Substitutions in a minibinder against a lactococcin 972 family bacteriocin

The target was a lactococcin 972 family bacteriocin from Micrococcaceae.

Target sequence: MSPAEGGTWNFGVTGGVHLYSDYFNQNVCHGTSTQNDWGYSSSPNMAANSWANNAQATTSFQNNRAYYRLC

Starting binder sequence: SSPEEAEEDDEDPNIRAATAKAVTPENAEAHRAELQAVLAKASPKEKRQFKKMIKLIIRKAKKEGKPELVRIYQEFLKVVEAAEAS

Backbone model:
Amino acid sequence: MSPAEGGTWNFGVTGGVHLYSDYFNQNVCHGTSTQNDWGYSSSPNMAANSWANNAQATTSFQNNRAYYRLC
Amino acid sequence: SSPEEAEEDDEDPNIRAATAKAVTPENAEAHRAELQAVLAKASPKEKRQFKKMIKLIIRKAKKEGKPELVRIYQEFLKVVEAAEAS
């Protein structure tokens, strides 16, 4: 996916088990996180030009949200 | 109605959100195939973690009266069990 702030953002549900969000930005520090009905998980802030990766162990049946952030 | 600008406001320049699609009958086979590929690279601990979570999801789907999801996740459980055996 091509986010408006630049970089590359991949998110989804792997086999109905992991809700994930991965974000890379070559220009600015950034992070990524996930939220659903069952919990919340967040990556640490990552320096520019590195991947931020985040997944939580369980997807819910709805309200599976992925986020990226700039710092 | 479909108000382009008003419904999903992302005015915060530092945070963006999107909704990931949950498993449905329409996308179940794609998720199953992806799960199988991920498990081929997974450690034994990760495989056990997948199995535990899928069993929990089945229990919740039964409790919420979602029999199609029960059947879908039971198939996913077979994928994990096969990967554990290999």

All structures and binding outcomes described here were predicted by computer, and none was measured in an assay.

The first variant, A20V in the loop after the binder's strand, was predicted to bind far better than the starting design. Ala20 had rested against the target's Gly12 and Asn64, with a backbone hydrogen bond to Asn64. Valine kept these contacts and also reached Phe11, Leu19 and Arg65, which suggested that its branched side chain filled a partly hydrophobic hollow that alanine had left open. Elsewhere, binder Leu35 came to meet target Gly15, and binder Met53 met target Thr58. This variant became the running best.

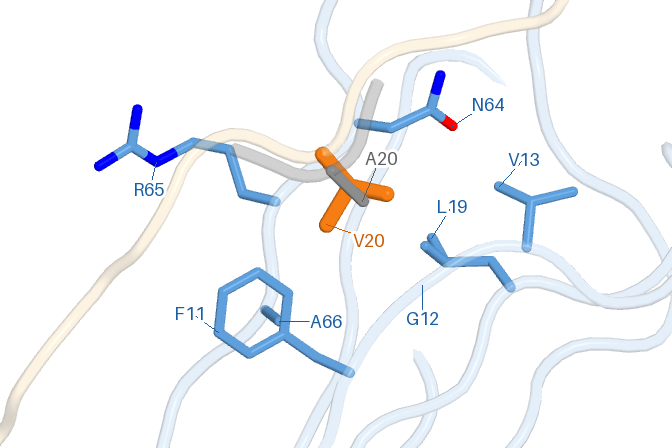
A20V is shown with the old side chain in gray, the new one in orange, and target residues including Phe11, Gly12, Leu19, Asn64 and Arg65 in blue. Dashes in these pictures mark polar contacts in a single prediction; only those that persist from model to model count as bonds in the text.

I15V, in the binder's strand, left predicted affinity about the same. Isoleucine had only grazed the target's Tyr67, Tyr68 and Arg69, and valine did likewise, so the missing carbon had probably contributed little. Binder Asn14 lost its packing against target Leu70 at no evident cost. Ile15 was retained.

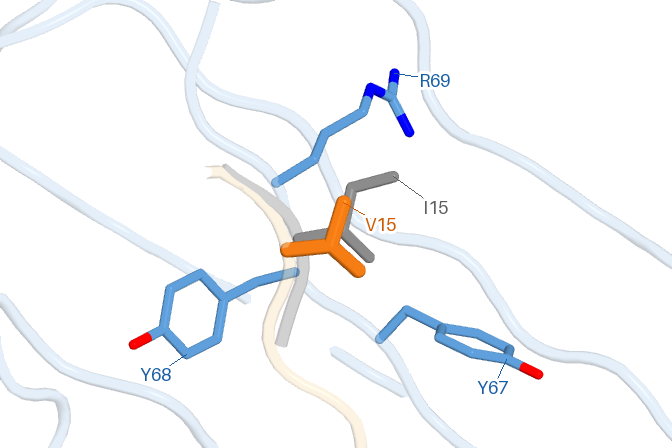
I15V is shown beside target Tyr67, Tyr68 and Arg69.

With A61W, in the binder's second helix, predicted affinity decreased sharply. Ala61 had sat against the target's Phe61, whereas the tryptophan variant could not be placed reliably on the target, leaving no new contacts to interpret. A plausible reading was that the large indole did not fit where a methyl group had met the phenyl ring. The substitution was dropped.

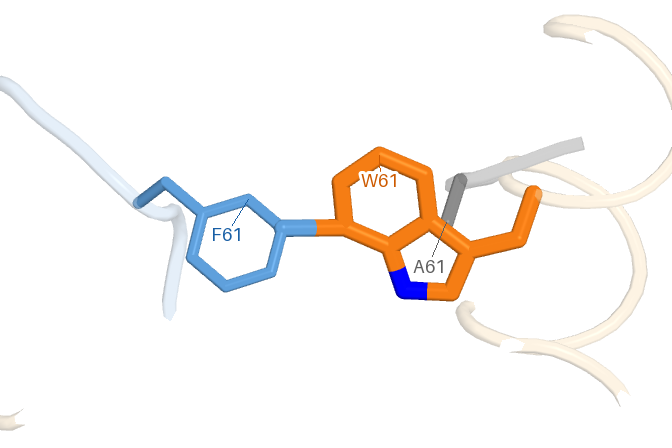
Binder substitution A61W is shown with target Phe61.

V20I, back in the loop after the strand, ranked lower than the running best. Isoleucine preserved all of valine's contacts, including the backbone hydrogen bond to target Asn64, and added the target's Val13 and Ala66. Touching more of the target therefore did not help. The extra carbon may have crowded a space that valine already filled, although the contacts alone did not establish this. Val20 stayed.

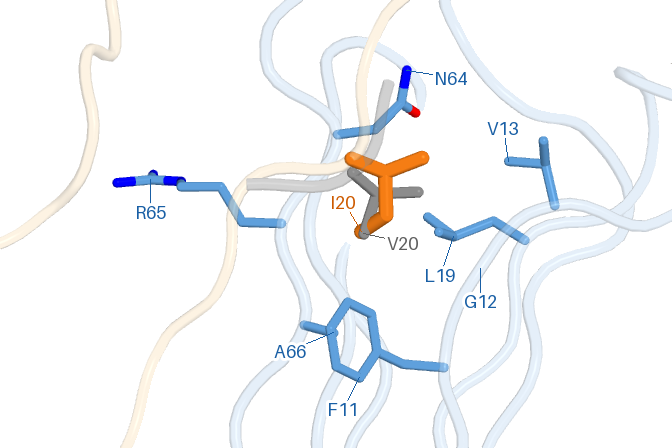
V20I is shown among target Phe11, Gly12, Val13, Leu19, Asn64, Arg65 and Ala66.

The predicted effect of K66F, in the loop between the binder's second and third helices, was neutral. Both lysine and phenylalanine lay against the target's Phe61. An aromatic partner for that ring apparently offered no more here than the hydrocarbon stretch of lysine, and the substitution was not kept.

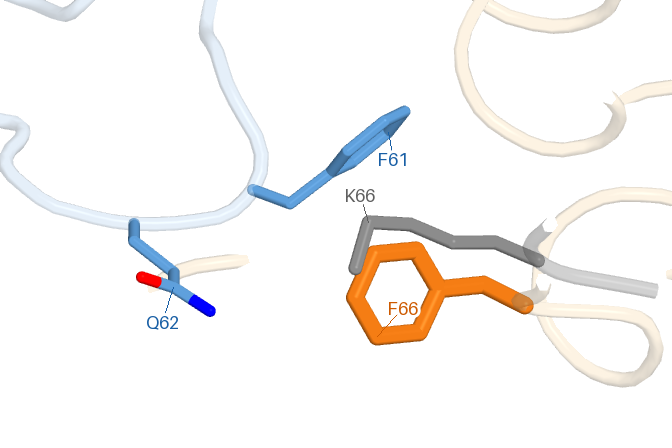
K66F is shown near target Phe61 and Gln62.

R16E, in the binder's strand, was expected to reduce affinity. In the running best, Arg16 lay against target Tyr68 and shared a backbone hydrogen bond with it. Glutamate maintained both interactions but brought a negative charge close to the target's Glu5. Repulsion between the carboxylates was the likely cause of the decline, and the variant was set aside.

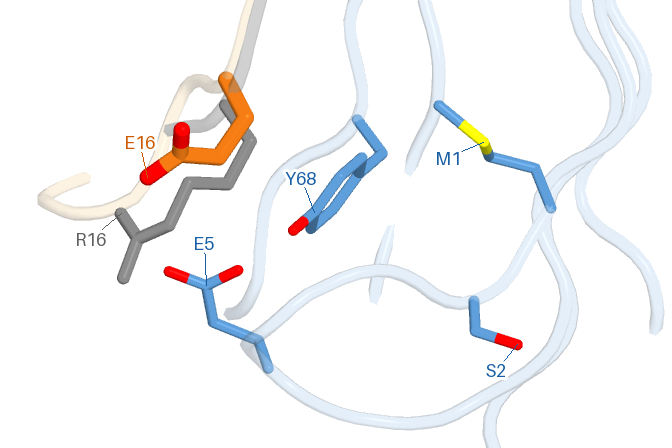
R16E is shown with target Met1, Ser2, Glu5 and Tyr68.

R16Q, at the same position, ranked about level with the running best. Glutamine held the packing and backbone hydrogen bond with target Tyr68 and also touched Glu5. Taken with the glutamate result, this implied that the position did not need a positive charge, though it tolerated a negative one poorly. The running best was unchanged.

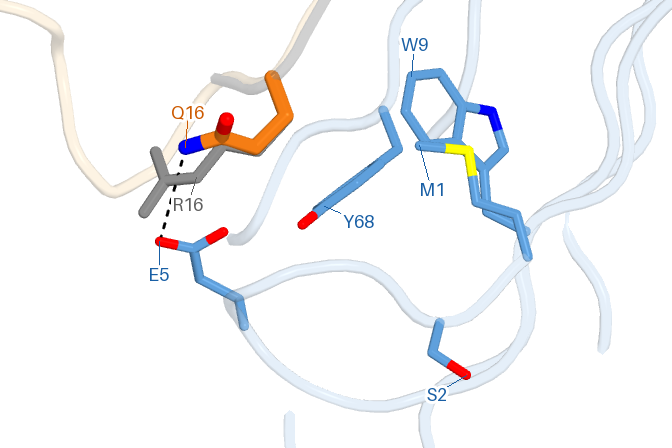
R16Q is shown with target Met1, Ser2, Glu5, Trp9 and Tyr68.

Predicted affinity increased with K60R, in the binder's second helix. Lysine had leaned on the target's Trp38 and Phe61, and arginine had the same partners, so no new contact accounted for the gain. Its flat guanidinium group may have suited these aromatic faces better than lysine's compact ammonium group, since it can combine stacking with cation-pi attraction. K60R was carried forward alongside A20V.

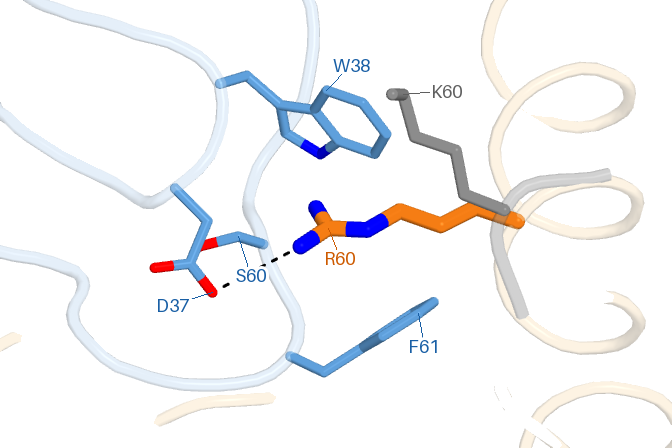
K60R is shown with target Asp37, Trp38, Ser60 and Phe61.

On this new running best, the strand substitution R16V made no appreciable difference to predicted binding. Arg16 now contacted the target's Trp9 as well as Tyr68, and valine reproduced both contacts and the backbone hydrogen bond to Tyr68. That a short, uncharged residue served equally well again suggested that arginine's charge added little. Valine was not adopted.

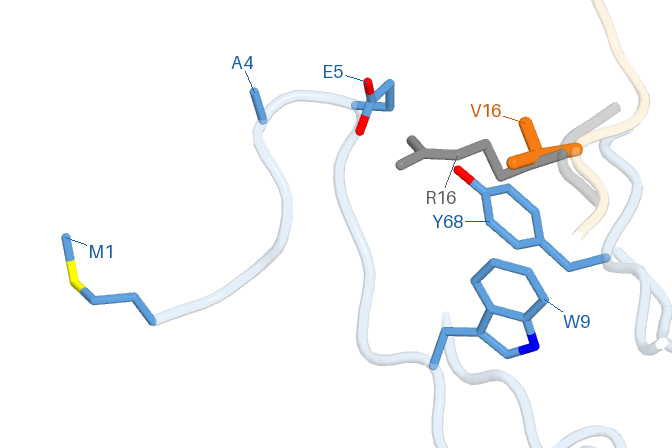
R16V is shown with target Met1, Ala4, Glu5, Trp9 and Tyr68.

V23Y, in the loop before the binder's first helix, was predicted to bind much worse. Val23 had fitted against target Gly16, while tyrosine gave up that contact and merely brushed Phe61. Nearby packing shifted too: binder His31 moved from target Val13 to Gly15, binder Leu35 lost Gly15, and binder Val20 and Val38 picked up target Val13 and Thr14, respectively. The ring was probably too large for valine's place and disturbed the fit around the target's Gly15-Gly16 loop. Val23 was kept.

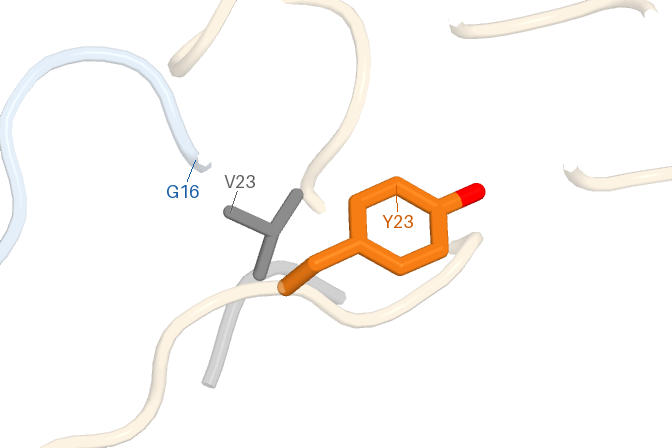
V23Y is shown next to target Gly16.

H31N, in the binder's first helix, had a strongly negative predicted effect. His31 had covered the target's Val13 and Gly16 and formed a hydrogen bond to the Gly16 backbone. Asparagine kept the bond and lay against Gly15 and Gly16, but no longer reached Val13. Elsewhere, the binder's Arg16, Val20 and Phe50 lost contact with the target's Trp9, Arg65 and His18, respectively, while binder Val38 and Phe50 gained target Thr14. The hydrogen bond alone seemed insufficient to replace histidine, and the variant was discarded.

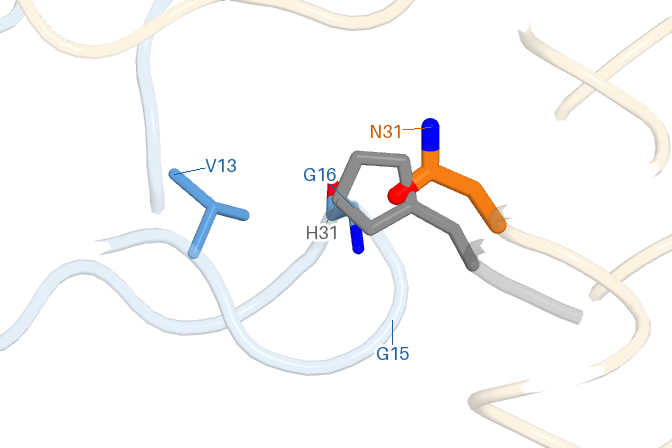
H31N is shown with target Val13, Gly15 and Gly16.

H31Q, which put a longer amide at that position, also ranked far lower. Glutamine still bonded to the backbone of target Gly16 but lost histidine's packing on both Val13 and Gly16. Binder Tyr73 also ceased to pack against Gly16, and new contacts from binder Val20 to target Val13 and binder Val38 to target Thr14 did not compensate. Both amides thus kept the hydrogen bond and lost Val13, pointing to the shape and packing of the imidazole ring as the important feature. His31 remained.

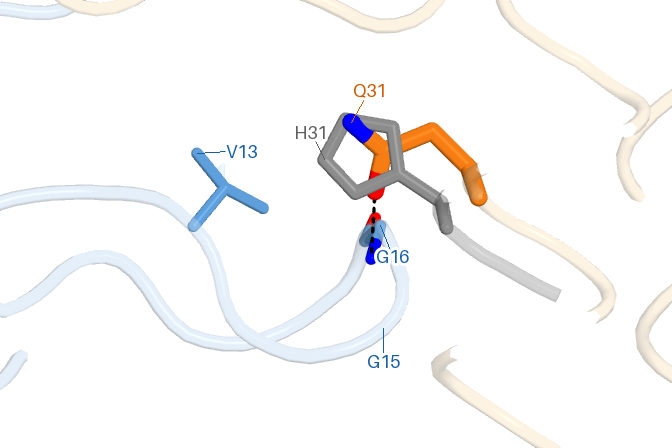
H31Q is shown with target Val13, Gly15 and Gly16.

A61S, in the second helix, was expected to reduce affinity greatly. Serine touched target Phe61 as alanine had, but binder Ile57, a helical turn away, lost its contact with that ring. A salt bridge appeared between binder Arg16 and target Glu5 without rescuing the variant. A hydroxyl group was probably costly in this nonpolar cluster. Together with A61W, the result suggested that the position needed a side chain both small and nonpolar, and alanine was retained.

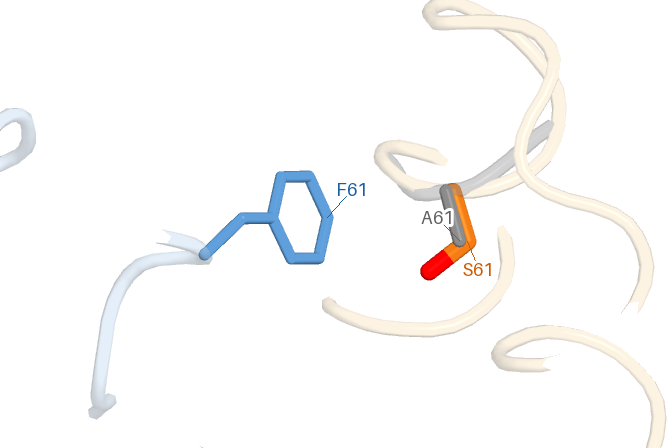
Binder substitution A61S is shown with target Phe61.

Predicted affinity fell steeply with V38P, in the binder's first helix. Valine and proline each made only marginal contact with target Thr14, but binder Glu34 lost its packing on Thr14, while binder Met53 gained target His18. These modest changes hardly explained so large a drop. Proline lacks the amide hydrogen needed for helical hydrogen bonding, so it may have distorted the helix that carried His31 and Glu34. It was not carried forward.

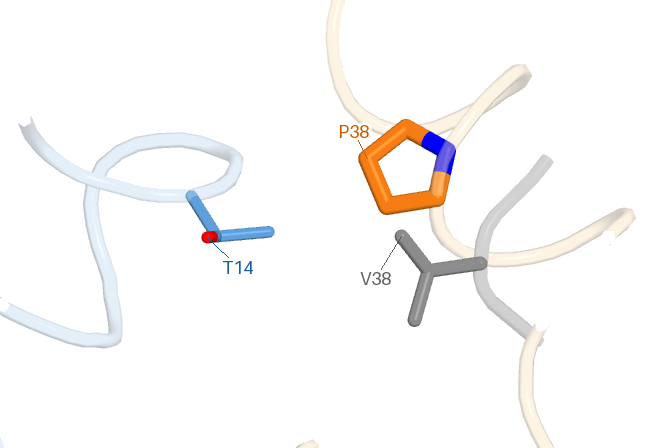
V38P is shown near target Thr14.

R16W, in the binder's strand, was expected to enhance affinity. Arginine had lain against the target's Trp9 and Tyr68. Tryptophan gave up Trp9, kept the packing and backbone hydrogen bond with Tyr68, extended onto Glu5 and Leu70, and formed a hydrogen bond to Glu5. The neighboring binder Ile15 also settled against target Tyr67. Because glutamine and valine had brought no gain, the benefit plausibly came from the indole's combination of a broad surface and a hydrogen bond donor. R16W joined A20V and K60R in the running best.

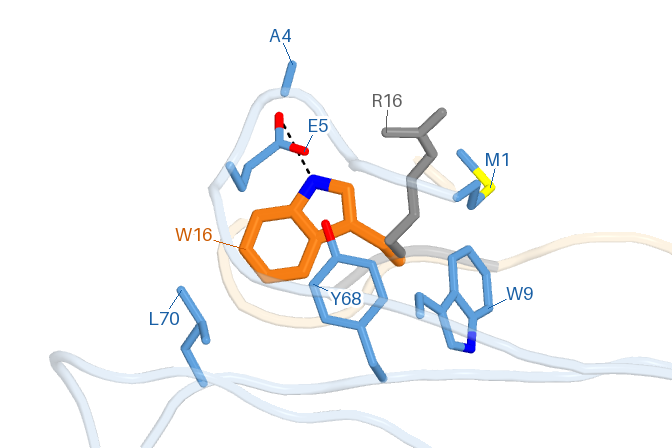
R16W is shown with target Met1, Ala4, Glu5, Trp9, Tyr68 and Leu70.

V20S, in the loop after the strand, was predicted to bind far worse. In this running best, Val20 contacted the target's Gly12, Leu19, Asn64, Arg65 and Ala66. Serine kept the backbone hydrogen bond to Asn64 but packed only against Val13. The binder's first helix loosened as well, with His31 losing target Val13, and Glu34 and Leu35 losing their packing on target Gly15. New contacts from the second helix to the target's Thr14, His18 and Trp38 did not offset this. A small polar side chain presumably left the hollow unfilled, and valine stayed.

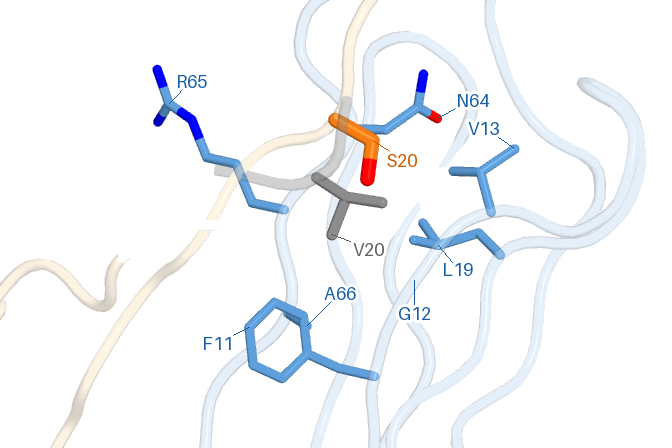
V20S is shown among target Phe11, Gly12, Val13, Leu19, Asn64, Arg65 and Ala66.

N14Y, in the loop leading into the binder's strand, ranked lower than the running best. Asparagine and tyrosine made the same backbone hydrogen bond with target Leu70, and the only other change was a new contact between binder Trp16 and target Arg69. The contacts did not explain the decrease. Asn14 was kept.

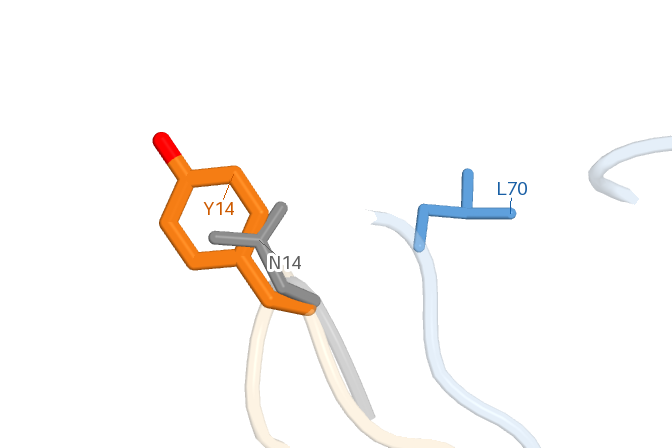
N14Y is shown beside target Leu70.

The best design overall combined R16W, A20V and K60R. It ranked far higher than the starting design, and its interface was predicted with confidence.

Final binder sequence: SSPEEAEEDDEDPNIWAATVKAVTPENAEAHRAELQAVLAKASPKEKRQFKKMIKLIIRRAKKEGKPELVRIYQEFLKVVEAAEAS

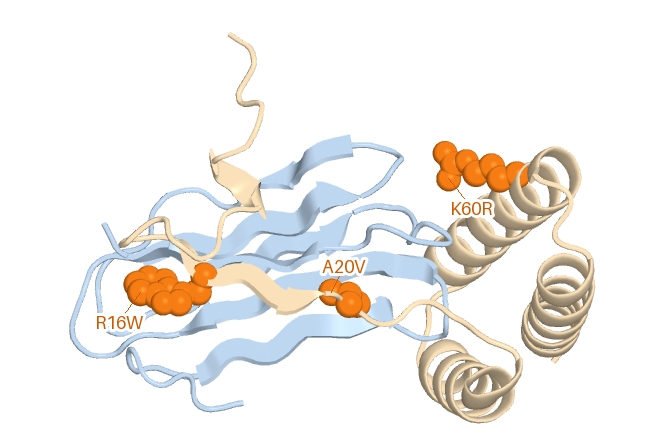
The final complex is shown with the target in pale blue, the binder in pale orange, and the side chains changed by R16W, A20V and K60R as orange spheres.

The predictions favored a binder whose strand and flanking loops paired with the target from Asn64 to Leu70, through backbone hydrogen bonds from binder Asn14, Trp16, Ala18 and Val20. Position 20 gave the largest gain and called for a medium-sized hydrophobic side chain, with valine ahead of isoleucine and far ahead of alanine and serine. Position 16 accepted arginine, glutamine or valine but did best with tryptophan, which could both pack and hydrogen-bond to target Glu5.

Around the target's Val13 to Gly16, the predictions favored a compact valine at binder position 23 and a histidine at position 31, which supplied ring packing as well as a hydrogen bond. At the target's Trp38 and Phe61, they favored arginine at binder position 60, which in the final model also hydrogen-bonded to target Thr58, and a small nonpolar alanine at position 61. The binder's Phe50, Met53, Ile54 and Ile57 covered target Val17, and its Tyr73 bonded to the target's Gly16 backbone, but these positions were never varied.

The choices predicted to weaken binding were a negative charge at binder position 16, tyrosine at 14 or 23, a side chain smaller or larger than valine at 20, an amide at 31, proline at 38 in the first helix, and a bulky or polar residue at 61.